# A nanobody against ATP synthase subunit delta

This site on ATP synthase subunit delta from Actinomycetota poses a mixed chemical problem. Its helices and loops set nonpolar side chains beside acids, amides and glycines, so a binder has to cover greasy surface without stranding polar groups away from water. All structures and binding effects described here are computed, not measured.

Target sequence: MPHNRLLVKEEIATYAETLFSAASAEGQERVLAVRDQLEQVVFLYRGNADLRDAFDEIAYTAEQRRTIAQGVFEGFDPLLASVLSVMAERQDFSELSQINNAFAALIDERLGLAVVDVTTVVELDDELRTLISEKVAADLGKSVVLREHVDPSILGGIIMSTQGKRIDASIVSKLEQARTVLSESNDGGEC

Starting nanobody: DVQLVESGGGSVQAGGSLRLSCAASGKGVIIIAMGWFRQAPGKEREGVAAGLLISGKTYYADSVKGRFTVSLDNAENTVYLQMNSLKPEDTALYYCAARVQPGGDSLLSEEYDYWGQGTQVTVSS

Predicted complex (target, then binder):
Amino acid sequence: MPHNRLLVKEEIATYAETLFSAASAEGQERVLAVRDQLEQVVFLYRGNADLRDAFDEIAYTAEQRRTIAQGVFEGFDPLLASVLSVMAERQDFSELSQINNAFAALIDERLGLAVVDVTTVVELDDELRTLISEKVAADLGKSVVLREHVDPSILGGIIMSTQGKRIDASIVSKLEQARTVLSESNDGGEC
Amino acid sequence: DVQLVESGGGSVQAGGSLRLSCAASGKGVIIIAMGWFRQAPGKEREGVAAGLLISGKTYYADSVKGRFTVSLDNAENTVYLQMNSLKPEDTALYYCAARVQPGGDSLLSEEYDYWGQGTQVTVSS
Repeated sequence: MPHNRLLVKEEIATYAETLFSAASAEGQERVLAVRDQLEQVVFLYRGNADLRDAFDEIAYTAEQRRTIAQGVFEGFDPLLASVLSVMAERQDFSELSQINNAFAALIDERLGLAVVDVTTVVELDDELRTLISEKVAADLGKSVVLREHVDPSILGGIIMSTQGKRIDASIVSKLEQARTVLSESNDGGEC
Repeated sequence: DVQLVESGGGSVQAGGSLRLSCAASGKGVIIIAMGWFRQAPGKEREGVAAGLLISGKTYYADSVKGRFTVSLDNAENTVYLQMNSLKPEDTALYYCAARVQPGGDSLLSEEYDYWGQGTQVTVSS
């Protein structure tokens, strides 16, 4: 396998572009669904040593890795499953995170959407969800799609990021203030 | 080689609930799906509920939809079956199964490679 940085960068872009082009031909909803599933695959792959052993090691032939991937990723979007199977065959899973980032960048560049990961201690209600979407969209100057996560272990209420980078602290502060105003008394975080 | 250990069976009155669990153990084996099957006396084994470990997609027999919920813990290779609103006709020996090869129908017993010993569920009227 080539270890040339330029060649690897071209492979990453090719995977992301192939997946994006195929999904976008079916519409924006499918692009966003594939994005969500690709994020899920990144997370699950990182947490599963047997998958890493199967796809990163030389114990299996290319055909065997493709067959394993077909089984493992059944139930995912067929476009995504097909790309992942090729990646398994070629042992390109070390590029998985970079492909995910490139795909997210294509969404931003081609659709004018910011996909914003929002992590909170408790689940967002509809009013706060709308407020977050509107405030962040105004700040970024583009449409926003929220991906919500609940993590009771975090401190400070709301963590937001887009493309792996945290969103400006001033935006977070304004949202925390608005959260306090909108909340009646159902969370323990209010003063 | 994969070993499956079921637990959670027992006796309950109609309308009650039980939760089954099954953990798969074994080195170097990627489990694609896990599922629950049951066999009542004098009847053929039938698929009840199953799920794909990575995607989380789930499948249910028509007879249990809305009453049973399968859930999966991918990191621990564990499948759970929450059985609510139990009926006497749910009385059976419940088997956990694991599939390690690509397959078609996740509720077909022929698609599964490894099987547990079974746990009895008895629902009295």

Numbering is sequential along each chain, with no antibody scheme, and every substitution is in the binder.

At the start, binder CDR1 rests Ile30 on target Asp50 and Leu51, and Ile32 on target Gly71. In CDR2, Leu52, Ile54 and Ser55 cover the target from Val72 to Phe76. In CDR3, Arg99 forms a salt bridge with target Glu74, and Pro102 lies against target Thr67 and Gly71. Framework Asn74 hydrogen-bonds to target Asn48.

## CDR1 and the surroundings of target Glu74

Round 1 tries Ile30Leu+Leu52Glu, which ranks far lower than the starting design. Binder Ile30 had covered target Asp50 and Leu51, and Leu52 had leaned on target Glu74, but the variant cannot be placed reliably. Setting one carboxylate beside another is a plausible cause, although neither substitution is tested alone.

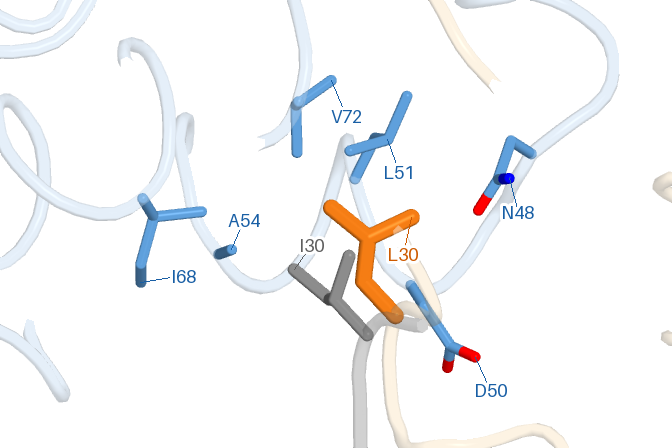
Ile30Leu laid onto the earlier pose near target Asp50, Leu51 and Val72, with the old side chain gray, the new one orange and target residues blue. Each close-up shows one of several predicted models, with close polar atoms joined by dashes; a bond that most other predictions lack is treated as absent in the text.

In round 2, Val29Ile leaves predicted affinity about the same. Either side chain only grazes target Asp50, so the extra carbon seems to have little to bury itself against. Val29 stays.

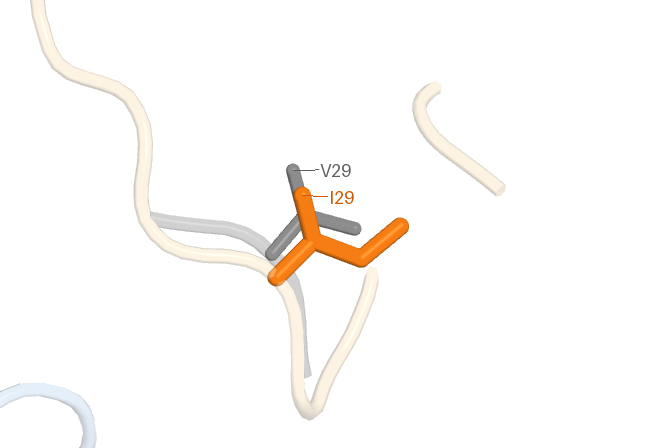
Val29Ile, with no target residue close enough to draw.

Gly103Thr, in round 3, also ranks about level. Binder Gly103 had brushed target Glu74, while threonine makes no lasting contact. Binder Ile32 gains target Val72 as Pro102 loses target Gly71, a trade that may cancel out. The starting design remains the best so far.

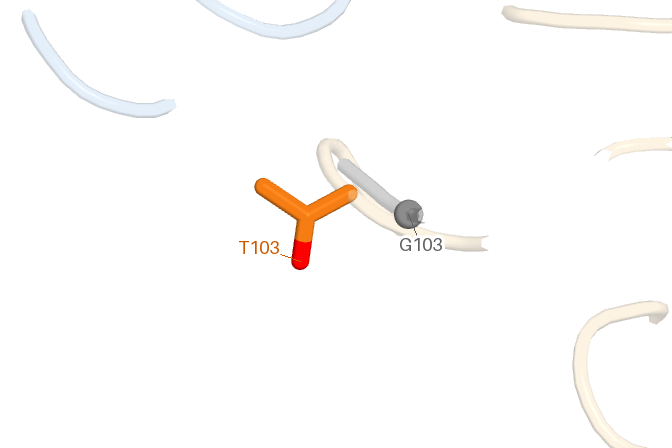
Gly103Thr, with no target residue within drawing range.

## CDR2 at target Val72 and Phe76

Round 4 introduces Ile54Ser+Ser55Glu and is predicted to impair binding severely. The original pair lay against target Val72, Phe73, Gly75 and Phe76; the new pair yields no dependable pose. A hydroxyl and a charge probably suit this largely nonpolar patch poorly, but their effects cannot be separated.

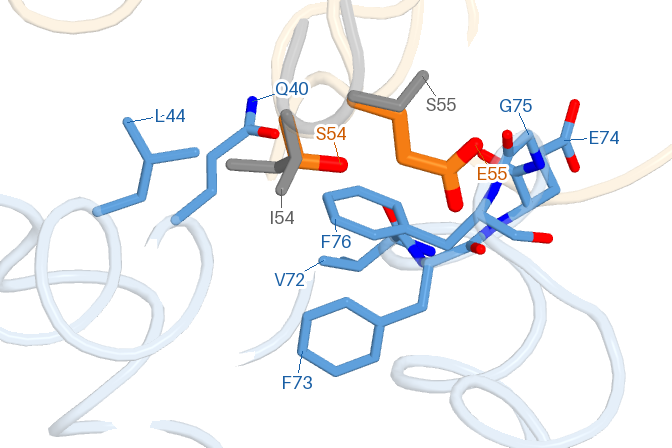
Ile54Ser+Ser55Glu overlaid on the earlier pose, beside target Gln40, Val72 and Phe76.

Ile54Ala, in round 5, outperforms the starting design in silico. Alanine keeps the contacts with target Val72 and Phe76, gives up Phe73, and adds a hydrogen bond from its backbone to target Gln40. Removing a branch next to the backbone may let the loop settle more comfortably. This becomes the best design so far.

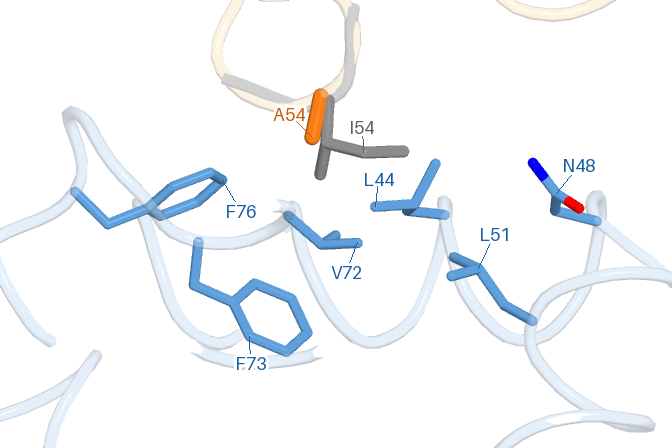
Ile54Ala among target Leu44, Val72, Phe73 and Phe76.

## The CDR3 margin and the CDR1 face

With Ser106Thr in round 6, the ranking is essentially unchanged. Binder Ser106 only skimmed target Glu74, and threonine holds no consistent contact. Binder Asn74 picks up target Leu44 without evident benefit, and Ser106 is retained.

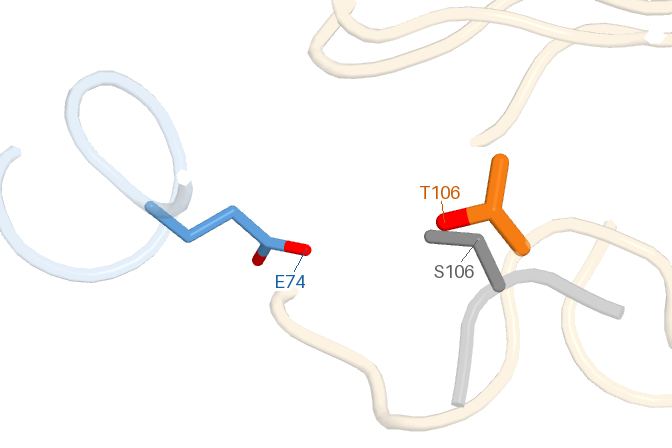
Ser106Thr near target Glu74.

Round 7 combines Gly28Tyr+Ile30Met, and predicted affinity is lower. Binder Gly28 had lightly touched target Tyr60, whereas tyrosine finds no stable partner. Met30 keeps target Asp50 and Leu51 and also reaches Val72. The contacts do not explain the decline, which could come from either substitution.

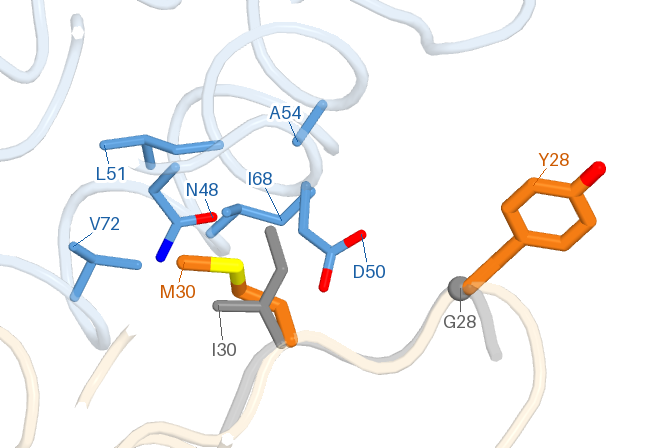
Gly28Tyr+Ile30Met, with target Asp50, Leu51 and Val72 among the residues drawn.

Round 8 makes the single substitution Ile32Leu, which underperforms by a wide margin in silico. Binder Ile32 sat on target Gly71, and with leucine the complex has no well-defined pose. Glycine exposes the helix backbone to close approach, so moving the branch one carbon outward may spoil a snug fit.

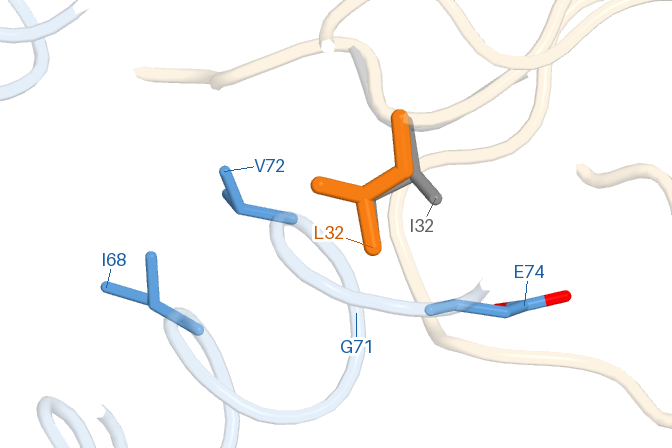
Ile32Leu placed on the earlier pose, by target Ile68, Gly71, Val72 and Glu74.

Ile32Leu+Gly103Ser, in round 9, ranks lower than the best design so far. Here Leu32 does find a place, on target Gly71 and Val72, so leucine is not strictly excluded. Binder Gly103, whose backbone hydrogen-bonds to target Glu74 in the Ala54 design, becomes a serine that scarcely reaches it. That lost bond may contribute, yet the pair falls less than Ile32Leu alone, for reasons the contacts leave unclear. Neither substitution is kept.

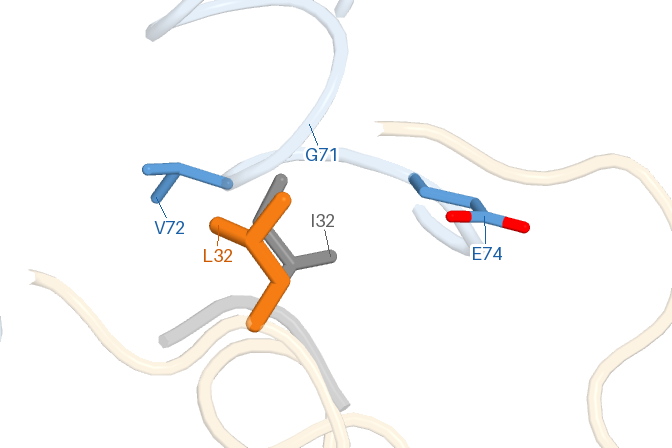
Ile32Leu beside target Gly71, Val72 and Glu74.

## CDR2 beside target Gln40

In round 10, Ser55Leu is predicted to diminish binding sharply. In the best design so far, binder Ser55 touches target Phe76 and hydrogen-bonds through its backbone to target Gln40. The leucine variant has no trustworthy pose. Despite the neighbouring aromatic ring, this position may need a small polar residue, a reading that also fits round 4.

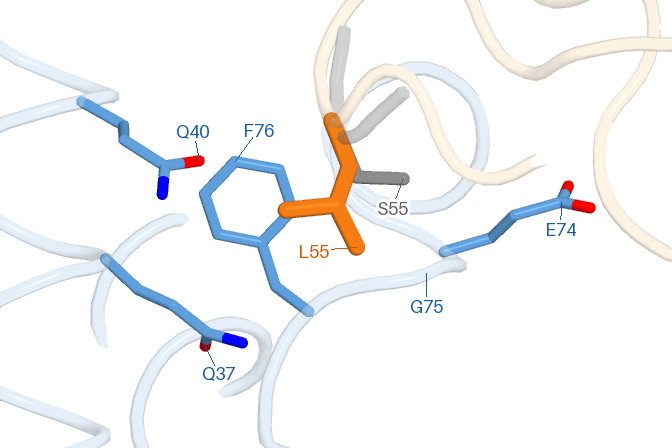
Ser55Leu with target Gln40, Glu74, Gly75 and Phe76.

## CDR1 and CDR3 along the target helices

Round 11 brings Ile32Val+Pro102Lys, and predicted affinity is higher. Binder Val32 retains target Gly71 and adds Val72, while position 102 moves from target Thr67 and Gly71 to Gln70 and Glu74. Valine preserves isoleucine's branching in a smaller volume. Lysine brings positive charge near an acid, though the modelled contact is packing and not a salt bridge. Neither can be credited alone, and both join Ala54 in the best design so far.

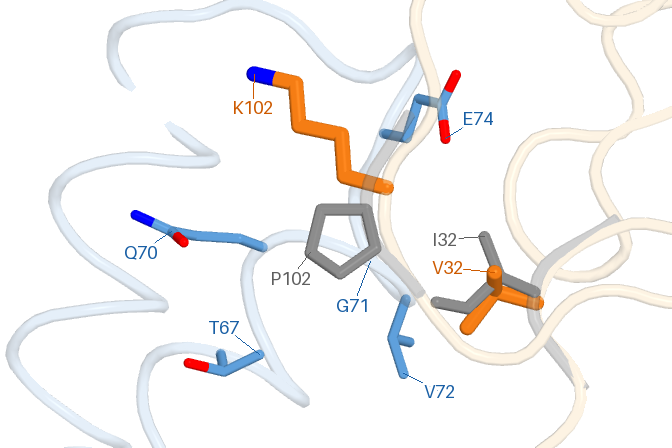
Ile32Val+Pro102Lys along target Thr67, Gln70, Gly71, Val72 and Glu74.

Ile30Trp underperforms in silico in round 12. Tryptophan keeps target Leu51 but exchanges Asp50 for Asn48, and binder Val32 loses target Val72. The bulky indole may disturb how CDR1 seats, so Ile30 stays.

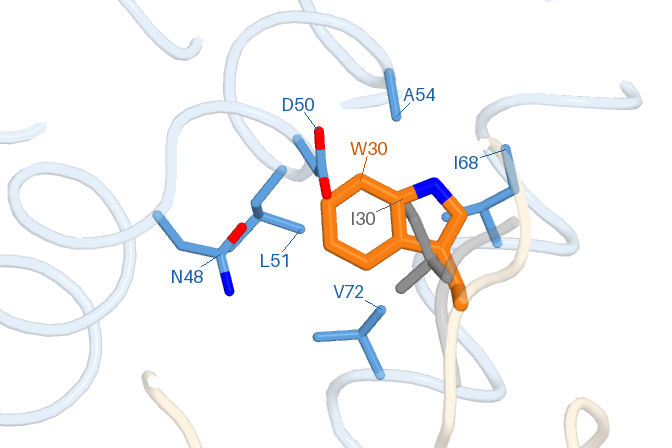
Ile30Trp near target Asn48, Asp50, Leu51 and Val72.

Round 13 tests Lys102Tyr, which is predicted to impair binding. Tyrosine still meets target Glu74 but lets go of Gln70. The flexible, positively charged lysine appears better matched to this amide and acid than a neutral ring, and it is retained.

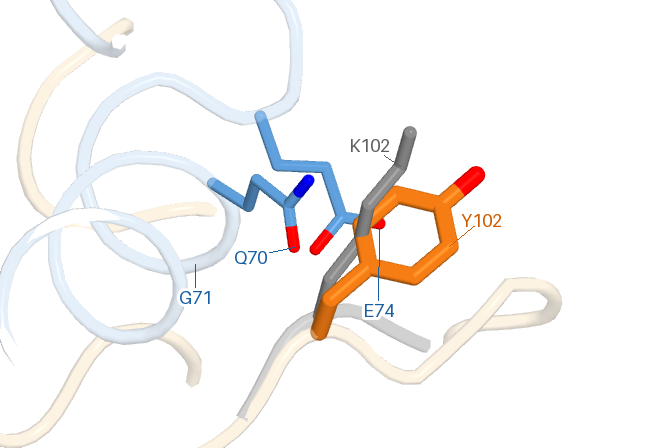
Lys102Tyr beside target Gln70, Gly71 and Glu74.

For Gly28Trp, in round 14, predicted affinity is lower. Like glycine, tryptophan makes only glancing contact with target Tyr60, so the contacts offer no explanation. CDR1 may depend on glycine's backbone freedom, which would also be consistent with round 7. Gly28 remains.

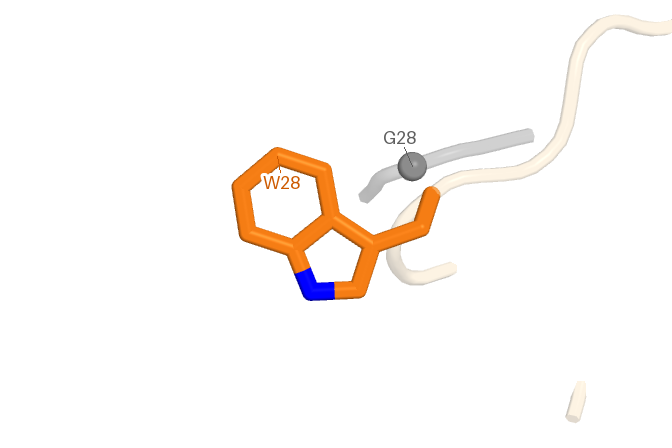
Gly28Trp, with no target residue near enough to show.

## CDR2 facing target Leu44 and Leu51

Ala54Phe, in round 15, is predicted to boost binding. At this stage binder Ala54 touches target Val72 and Phe76. Phenylalanine keeps Val72, leaves Phe76, reaches Leu44 and Leu51, and restores the backbone hydrogen bond to target Gln40. Binder Ser55 also gains a hydrogen bond to the backbone of target Glu74.

Alanine's advantage over isoleucine therefore seems to reflect shape more than size. Both alanine and phenylalanine lack a branch at the first side-chain carbon, and the ring can extend to further nonpolar surface. Phe54 enters the best design so far.

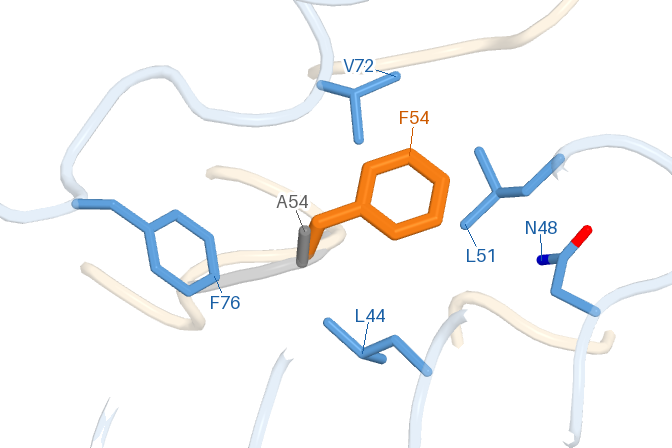
Ala54Phe among target Leu44, Leu51, Val72 and Phe76.

Round 16 tries Phe54Lys, which ranks far lower. Where binder Phe54 engaged target Gln40, Leu44, Leu51 and Val72, lysine gives no convincing pose. Burying a charged amine among those hydrocarbon side chains would probably be costly, and Phe54 is kept.

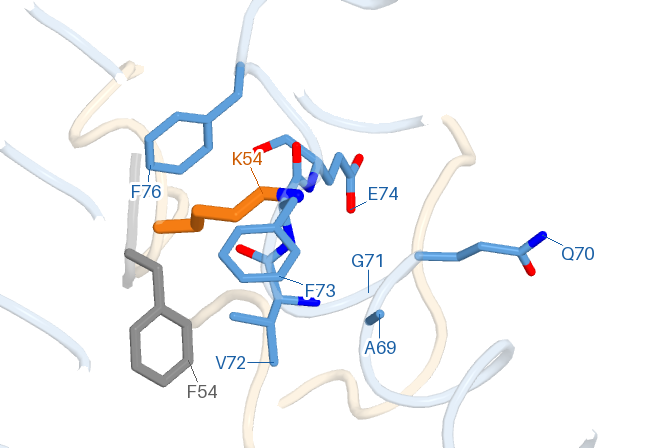
Phe54Lys superimposed on the earlier pose, near target Val72, Phe73, Glu74 and Phe76.

## The whole interface

The best design overall is that of round 15, carrying Ile32Val+Ile54Phe+Pro102Lys relative to the start. It ranks far higher than the starting nanobody, and its interface is predicted with confidence.

Final nanobody: DVQLVESGGGSVQAGGSLRLSCAASGKGVIIVAMGWFRQAPGKEREGVAAGLLFSGKTYYADSVKGRFTVSLDNAENTVYLQMNSLKPEDTALYYCAARVQKGGDSLLSEEYDYWGQGTQVTVSS

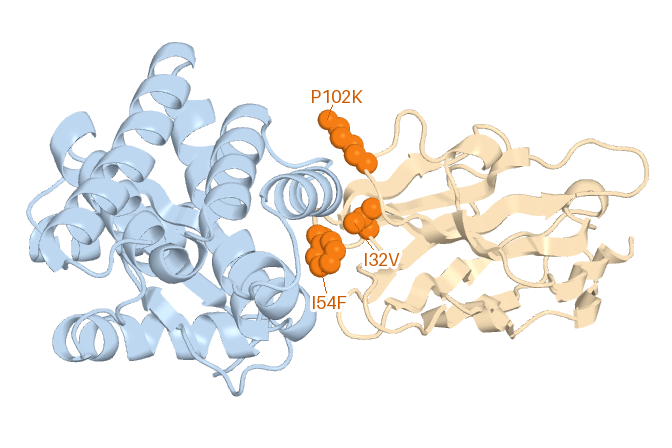
The final complex, with the target pale blue, the binder pale orange and side chains that differ from the start as orange spheres.

The predictions favor a nonpolar centre bordered by polar contacts. Binder position 54 does best with phenylalanine, which covers target Leu44, Leu51 and Val72 while its backbone bonds to Gln40. Beside it, the small Ser55 lies on target Gly75 and Phe76 and bonds to the Glu74 backbone. In CDR1, compact branched side chains are preferred: Ile30 on target Asp50 and Leu51, and Val32 on target Gly71 and Val72, although valine's benefit is seen only together with Lys102.

Target Glu74 is the focus of the polar border. It takes a salt bridge from binder Arg99, a backbone hydrogen bond from Gly103, and packing from Leu52 and Lys102, the latter also meeting target Gln70. Binder Lys57 bonds to the backbone of target Gly75. Arg99 and Lys57 are never varied, so their value is inferred from the model alone.

The predictions argue against lysine at binder position 54, leucine at 32 or 55, and large aromatics at 28, 30 or 102. Glutamate at 52 or 55 is also suspect, though each appears only alongside another substitution. Conservative changes at the marginal positions 29 and 106 offer no predicted gain.